An exposed β-strand poses a double problem for a binder: its backbone needs precisely placed hydrogen-bond partners, while its greasy side chains need cover. This site on a DUF5802 family protein from Haloarchaeobius added a further demand, with glutamates and an arginine nearby calling for opposite charges.

The target: MFEALSSGFVVGQLSVLPTVGERPTLGEPEFAAAVDSTGDRETGYLLAHLPGCYIRVWVDTTTPAETLAVPTATVVDCDLDEGPMPVLFARATTARYLDRWLW

The starting nanobody: EVQLVESGGGLVQAGGFLRLSCELRGSTSSLNNMAWFRQAPGKEREFVAGMLGDYPVTEFVKGRFTISRDNAKSTVYLQMSSLKPEDTAIYFCAREDSKWLNLDAEELAYWGRGTQVTVSS

Here is the predicted structure of the unmutated complex.
Amino acid sequence: MFEALSSGFVVGQLSVLPTVGERPTLGEPEFAAAVDSTGDRETGYLLAHLPGCYIRVWVDTTTPAETLAVPTATVVDCDLDEGPMPVLFARATTARYLDRWLW
Amino acid sequence: EVQLVESGGGLVQAGGFLRLSCELRGSTSSLNNMAWFRQAPGKEREFVAGMLGDYPVTEFVKGRFTISRDNAKSTVYLQMSSLKPEDTAIYFCAREDSKWLNLDAEELAYWGRGTQVTVSS
């Protein structure tokens, strides 16, 4: 699966932080802009690929820099580790395609 | 001027191993944004593995390849094991100018000349 989808991704090193929030957030607006550099995507979220799951992620400037804040329920459901790791984000065209098939 | 020099390619039998090297030469010694791509005959270049800072990005090689770096030698290594005929390709070293690593070859500006890897059955 990854081999077919490696094209169309950008990887950033982010610290995964479990939170009590309702949705995953990213505190790195410059990275989010790199992910959506063409401006093609019209949704308000990015699509992140983590080990064992895809999640939708919203940019939130109250989330610390270089941090991916993930609700604790999602951490449990996806069996995620916390702390620094590479996180893959689908670029806009790829995200639009995958979002149709994942949910 | 930045220069990427690959070495270590060759002919190997299936199940074998090779170690590729990519030396970064020029005015910068940062290895944080280095990657290996490969191009098989008739195919486009595809991402193999990369270094994002000190963190290896190898999820796309299913545990057969390991990437590492030696800052003293300004060199990134690709240790390839359990090689298969479908791994036959020209392997290119590339560099990203940002703190992110883009996995689309057309988005990267700095490339080595490549080193041939041929895996026979």

All structures and binding effects here were computed rather than measured, and may be mistaken. Numbering is sequential along each chain, and mutations always refer to the nanobody.

The first step combined Trp100His and Leu101Arg in CDR3. Trp100 lay against the target's Val10, Glu30, Phe31 and Ala34, while Leu101 touched target Val11 and paired with its backbone. The variant scored far below the start and had no reliable binding pose. Shrinking the ring and adding a charge probably suited this largely nonpolar patch poorly.

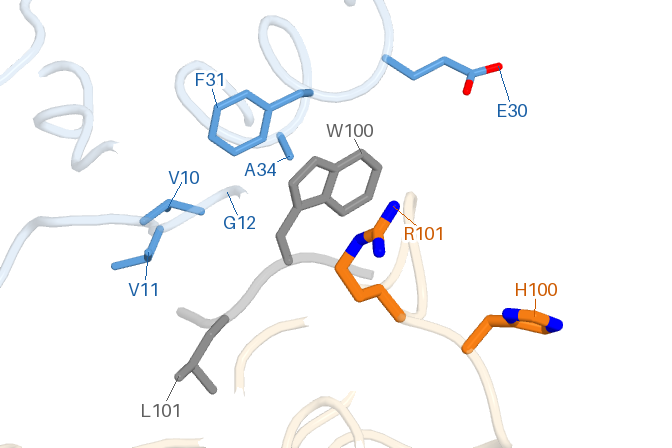
Trp100His and Leu101Arg near target Val10, Val11 and Phe31, with old side chains gray, new ones orange and target residues blue. These views use one predicted model apiece and draw its polar contacts as dashes; a bond that most other predictions lack is treated as absent in the text.

Next came Tyr55Leu in CDR2, where the tyrosine touched target Pro86, and Leu103Thr in CDR3, where the leucine rested on target Phe9 and paired with its backbone. Together they were predicted to strengthen binding, giving a new lead. Leu55 touched target Gln13, while Thr103 kept the old contacts and added hydrogen bonds to the target backbone at Gly8 and Phe9. Its hydroxyl may have helped, though neither mutation was tested alone.

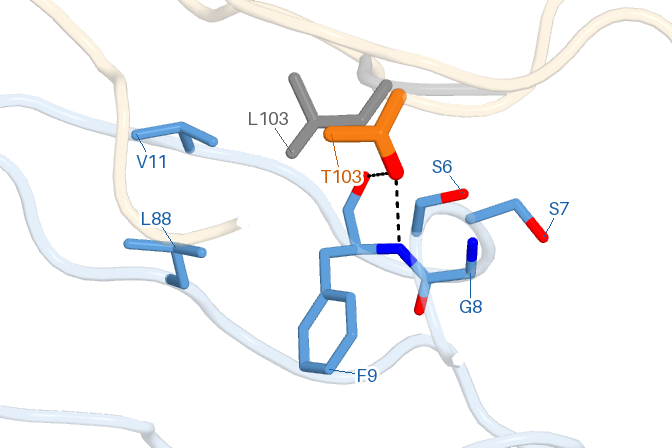
Leu103Thr beside target Gly8 and Phe9.

Leu52Met changed a CDR2 residue covering target Val11, Gly12 and Gln13. Its partner, Asp104His, replaced a CDR3 aspartate that formed a salt bridge with target Arg91 and a hydrogen bond with the Gly8 backbone. Predicted binding weakened sharply, and no dependable pose emerged, possibly because the negative charge was gone.

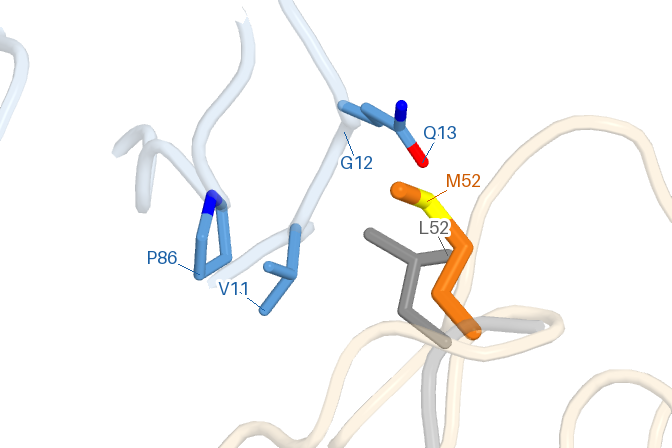
Leu52Met near target Val11, Gly12 and Gln13.

Leu101Trp and Asp104Gln altered the residues bonded to target Val11 and to Gly8 and Arg91, respectively. This pair scored far below the current lead and could not be placed reliably. Glutamine can hydrogen-bond but cannot form a salt bridge, and tryptophan may have crowded the strand.

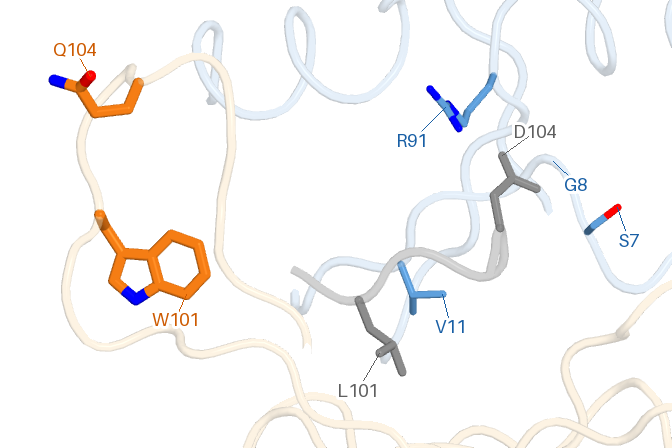
Leu101Trp and Asp104Gln with target Gly8, Val11 and Arg91.

In CDR2, Leu52Arg and Leu55Phe replaced leucines lying along the target's Val11 to Gln13 stretch. The step was predicted to impair binding. Phe55 kept target Gln13 and reached Pro84 and Pro86, but Arg52 retained only Val11, so lost strand coverage perhaps outweighed the ring's gains.

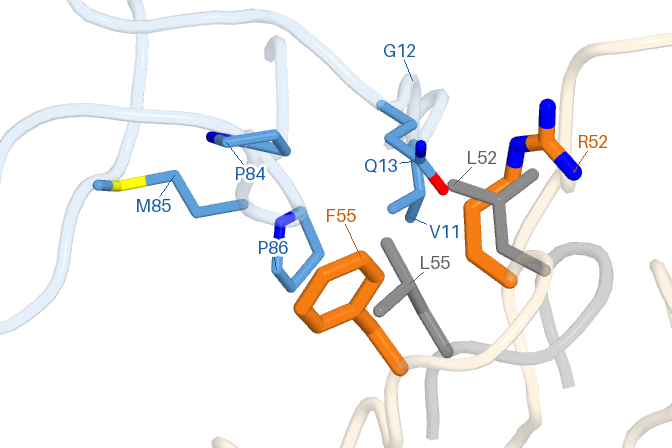
Leu52Arg and Leu55Phe near target Val11, Gln13, Pro84 and Pro86.

Val57Ser, Asn102Leu and Asp104Trp followed. Val57 sat on target Val11, Asn102 only grazed target Phe9, Val10 and Arg91, and Asp104 held that arginine. The result scored far below the lead, with its pose uncertain. Swapping a small acid for a bulky ring was one plausible cause.

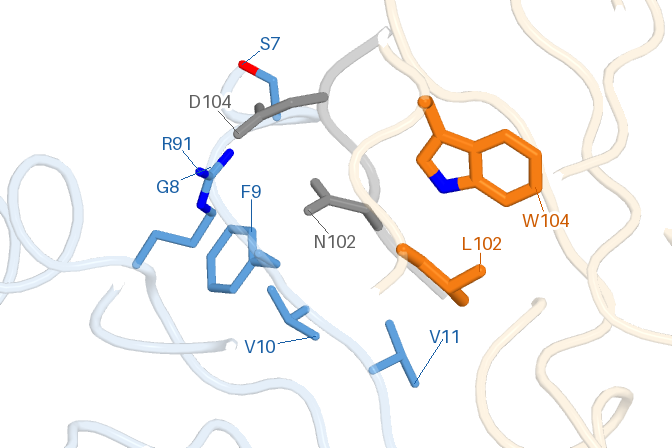
Asp104Trp and Asn102Leu near target Gly8, Phe9 and Arg91.

Lys99Arg changed a CDR3 lysine paired with target Glu28, and Asn102Pro changed the asparagine at the fringe of the interface. Binding was predicted to improve, and both were carried forward. Arg99 formed salt bridges with target Glu28, Glu30 and Glu66, while Pro102 still made little contact. Arginine's broad charged group may have spanned the acids better, or proline may have steadied the loop.

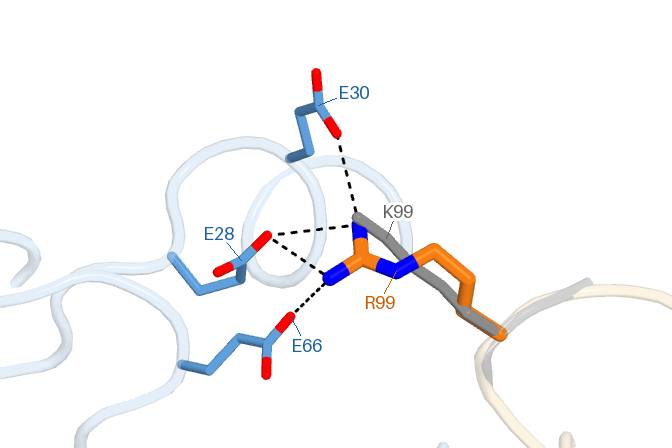
Lys99Arg among target Glu28, Glu30 and Glu66.

The next step joined Glu59Val, at a CDR2 contact with target His49, to Thr103Ala, whose threonine now bonded to the target backbone at Ser6, Gly8 and Phe9. It was predicted to weaken binding greatly and gave no trustworthy pose. Alanine's lack of a hydroxyl offered a likely explanation.

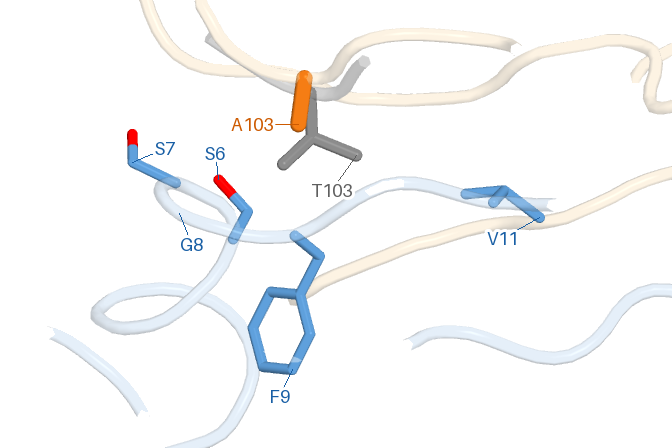
Thr103Ala beside target Ser6, Gly8 and Phe9.

Arg99Glu and Asp104Gly changed the partners of the target's glutamate cluster and Arg91. The design scored far below the current lead and found no clear placement. It presumably set acid against acid while depriving the target arginine of a partner.

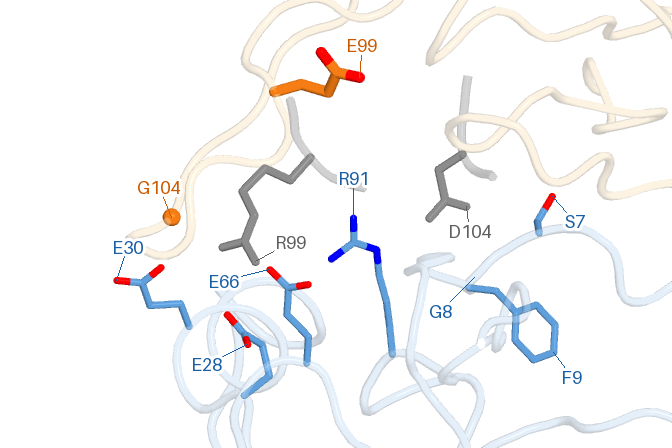
Arg99Glu and Asp104Gly with target Glu28, Glu30, Glu66 and Arg91.

Leu52Asn, Pro56Glu and Leu101Phe came together. Leu52 covered target Val11 to Gln13 and Pro86, Pro56 skimmed that same proline, and Leu101 paired with target Val11. Predicted binding was badly impaired, leaving the pose in doubt. Polar side chains may have made poor cover for this surface.

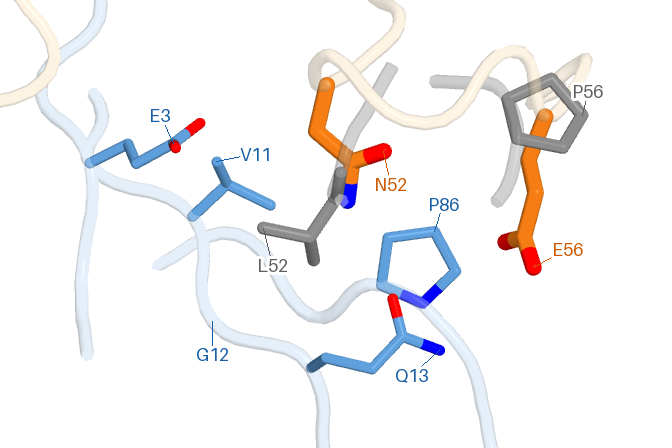
Leu52Asn and Pro56Glu near target Val11, Gln13 and Pro86.

Glu59Arg, Arg99Leu and Leu101Ile involved residues contacting the target's His49, glutamate cluster and Val11, respectively. The combination scored far below the lead, without a settled pose. Leucine could not keep Arg99's salt bridges, which probably contributed.

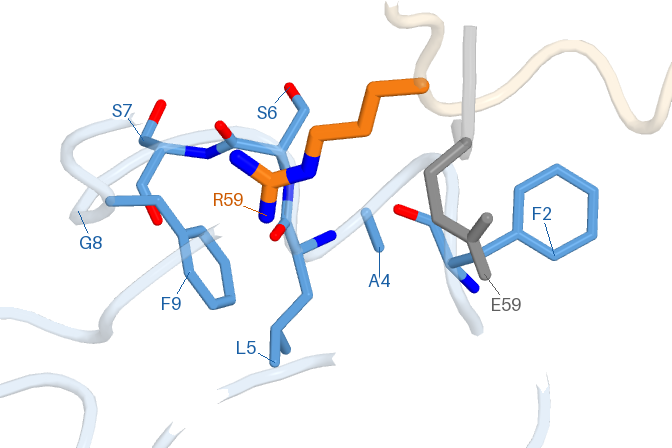
Glu59Arg near target Leu5, Ser6 and Ser7.

Leu55Met, Pro102Ile and Thr103Lys were tried next. Leu55 by now touched target Gln13, Met85 and Pro86, Pro102 made only glancing contact, and Thr103 bonded to the target backbone. A large weakening of binding was predicted, with no reliable complex. Lysine was probably too long to reproduce threonine's close hydrogen bonds.

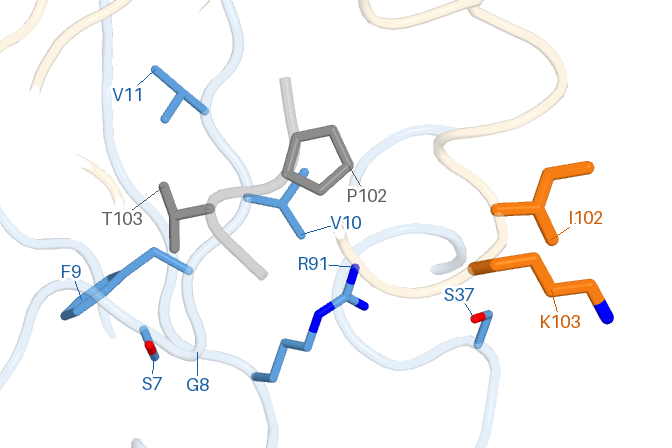
Thr103Lys and Pro102Ile near target Gly8, Phe9 and Val10.

Leu55Tyr and Thr103Asp revisited those contacts, alongside Val57Thr, where the valine touched target Val11 and Pro86. This variant scored far below the current lead, and its placement was unclear. Aspartate cannot donate a hydrogen bond as threonine's hydroxyl does, although the CDR2 mutations could also have mattered.

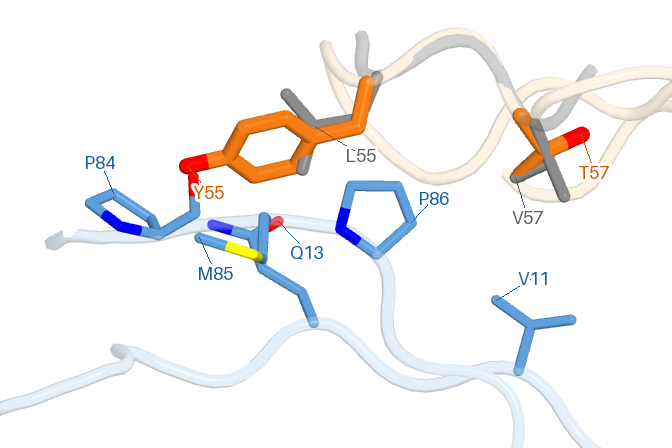
Leu55Tyr and Val57Thr near target Val11, Gln13 and Pro86.

Thr28Ile in CDR1 and Glu106Ser in CDR3 changed residues with no lasting target contact, while Leu52Ile reshaped the side chain over target Val11 to Gln13 and Pro86. The design scored above the current lead and replaced it. Ile52 kept the same partners, the other two stayed off the interface, and Trp100 lost its contact with target Glu30. The contacts did not explain the gain.

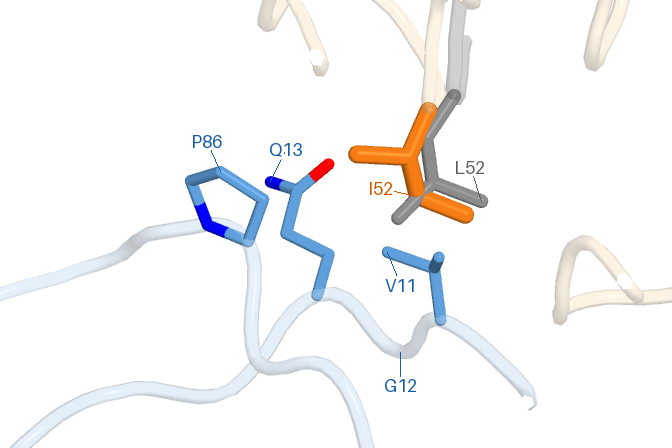
Leu52Ile against target Val11, Gly12, Gln13 and Pro86.

Gly53Arg added a side chain where glycine had brushed target Gln13, and Thr103Ser trimmed the threonine on target Phe9 and the neighbouring backbone. The pair was predicted to impair binding severely, and no convincing pose appeared. Serine kept a hydroxyl, so the missing methyl group or the bulky arginine may have been responsible.

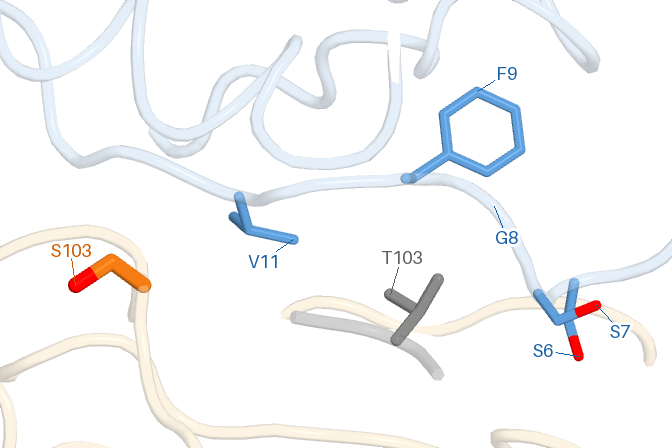
Thr103Ser beside target Ser6, Gly8 and Phe9.

Ile52Leu restored leucine over the target strand, Leu55Lys changed a residue touching target Gln13 and Pro84 to Pro86, and Leu101Ile altered the backbone partner of target Val11. The result scored far below the lead. Ile101 kept its backbone bond, but Leu52 lost target Pro86 and Lys55 touched only that proline, suggesting that thinner CDR2 packing was costly.

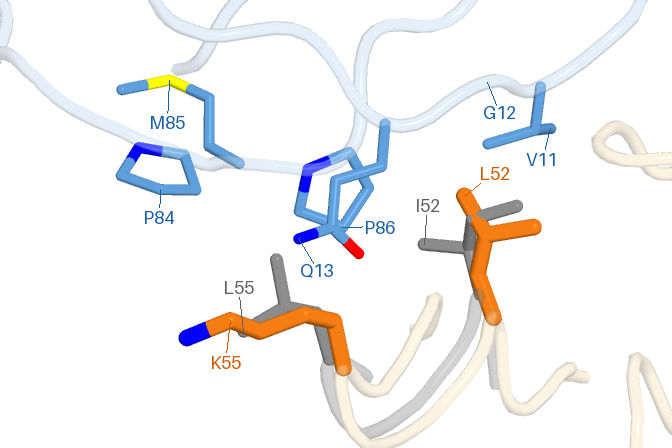
Ile52Leu and Leu55Lys near target Gln13, Pro84, Met85 and Pro86.

Leu55Tyr, Arg99Asp and Asp104Pro changed, in turn, the cover on that proline-rich patch, the partner of target Glu30 and Glu66, and the contact with target Ser7, Gly8 and Arg91. Binding was predicted to weaken greatly, with no dependable pose. Lost charge pairing was again a likely factor.

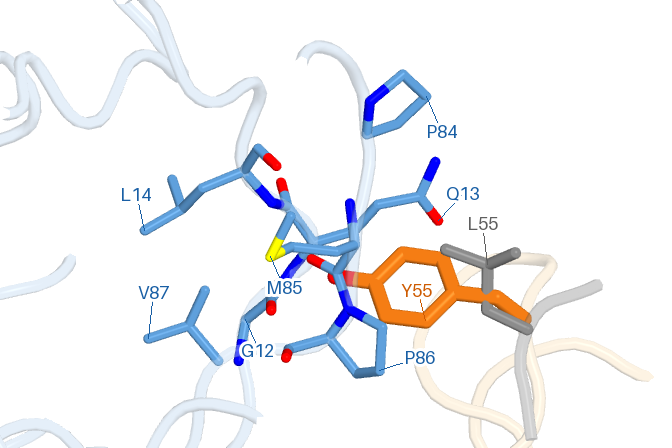
Leu55Tyr near target Gln13, Pro84 and Pro86.

The best design overall carried Thr28Ile, Leu52Ile, Tyr55Leu, Lys99Arg, Asn102Pro, Leu103Thr and Glu106Ser. It scored far above the start, with a confidently predicted interface.

Its sequence: EVQLVESGGGLVQAGGFLRLSCELRGSISSLNNMAWFRQAPGKEREFVAGMIGDLPVTEFVKGRFTISRDNAKSTVYLQMSSLKPEDTAIYFCAREDSRWLPTDASELAYWGRGTQVTVSS

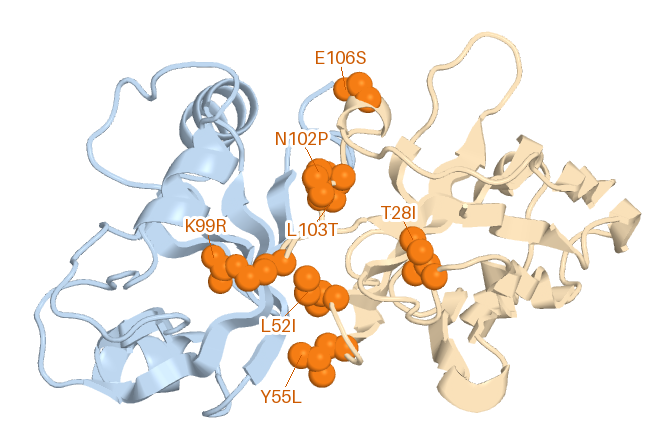
The final complex, with the target pale blue, the nanobody pale orange and side chains that differ from the start as orange spheres.

The predictions favored a CDR3 that paired with the target strand through Leu101 and Thr103, with the threonine adding side-chain hydrogen bonds and Trp100 covering target Val10, Val11 and Ala34. They also favored complementary charges: Arg99 facing the target's glutamates, and Asp104 and Glu107 facing its Arg91. Nonpolar Ile52, Leu55, Val57 and framework Phe60 covered the strand and the target's Pro84 to Leu88 stretch.

The modelled results argued against polar or charged residues at binder position 52, removing the positive charge at 99, and replacing Trp100, Leu101, Thr103 or Asp104. Because every step combined mutations, these preferences remained inferences, best supported at positions 101, 103 and 104, where varied replacements repeatedly accompanied large predicted losses.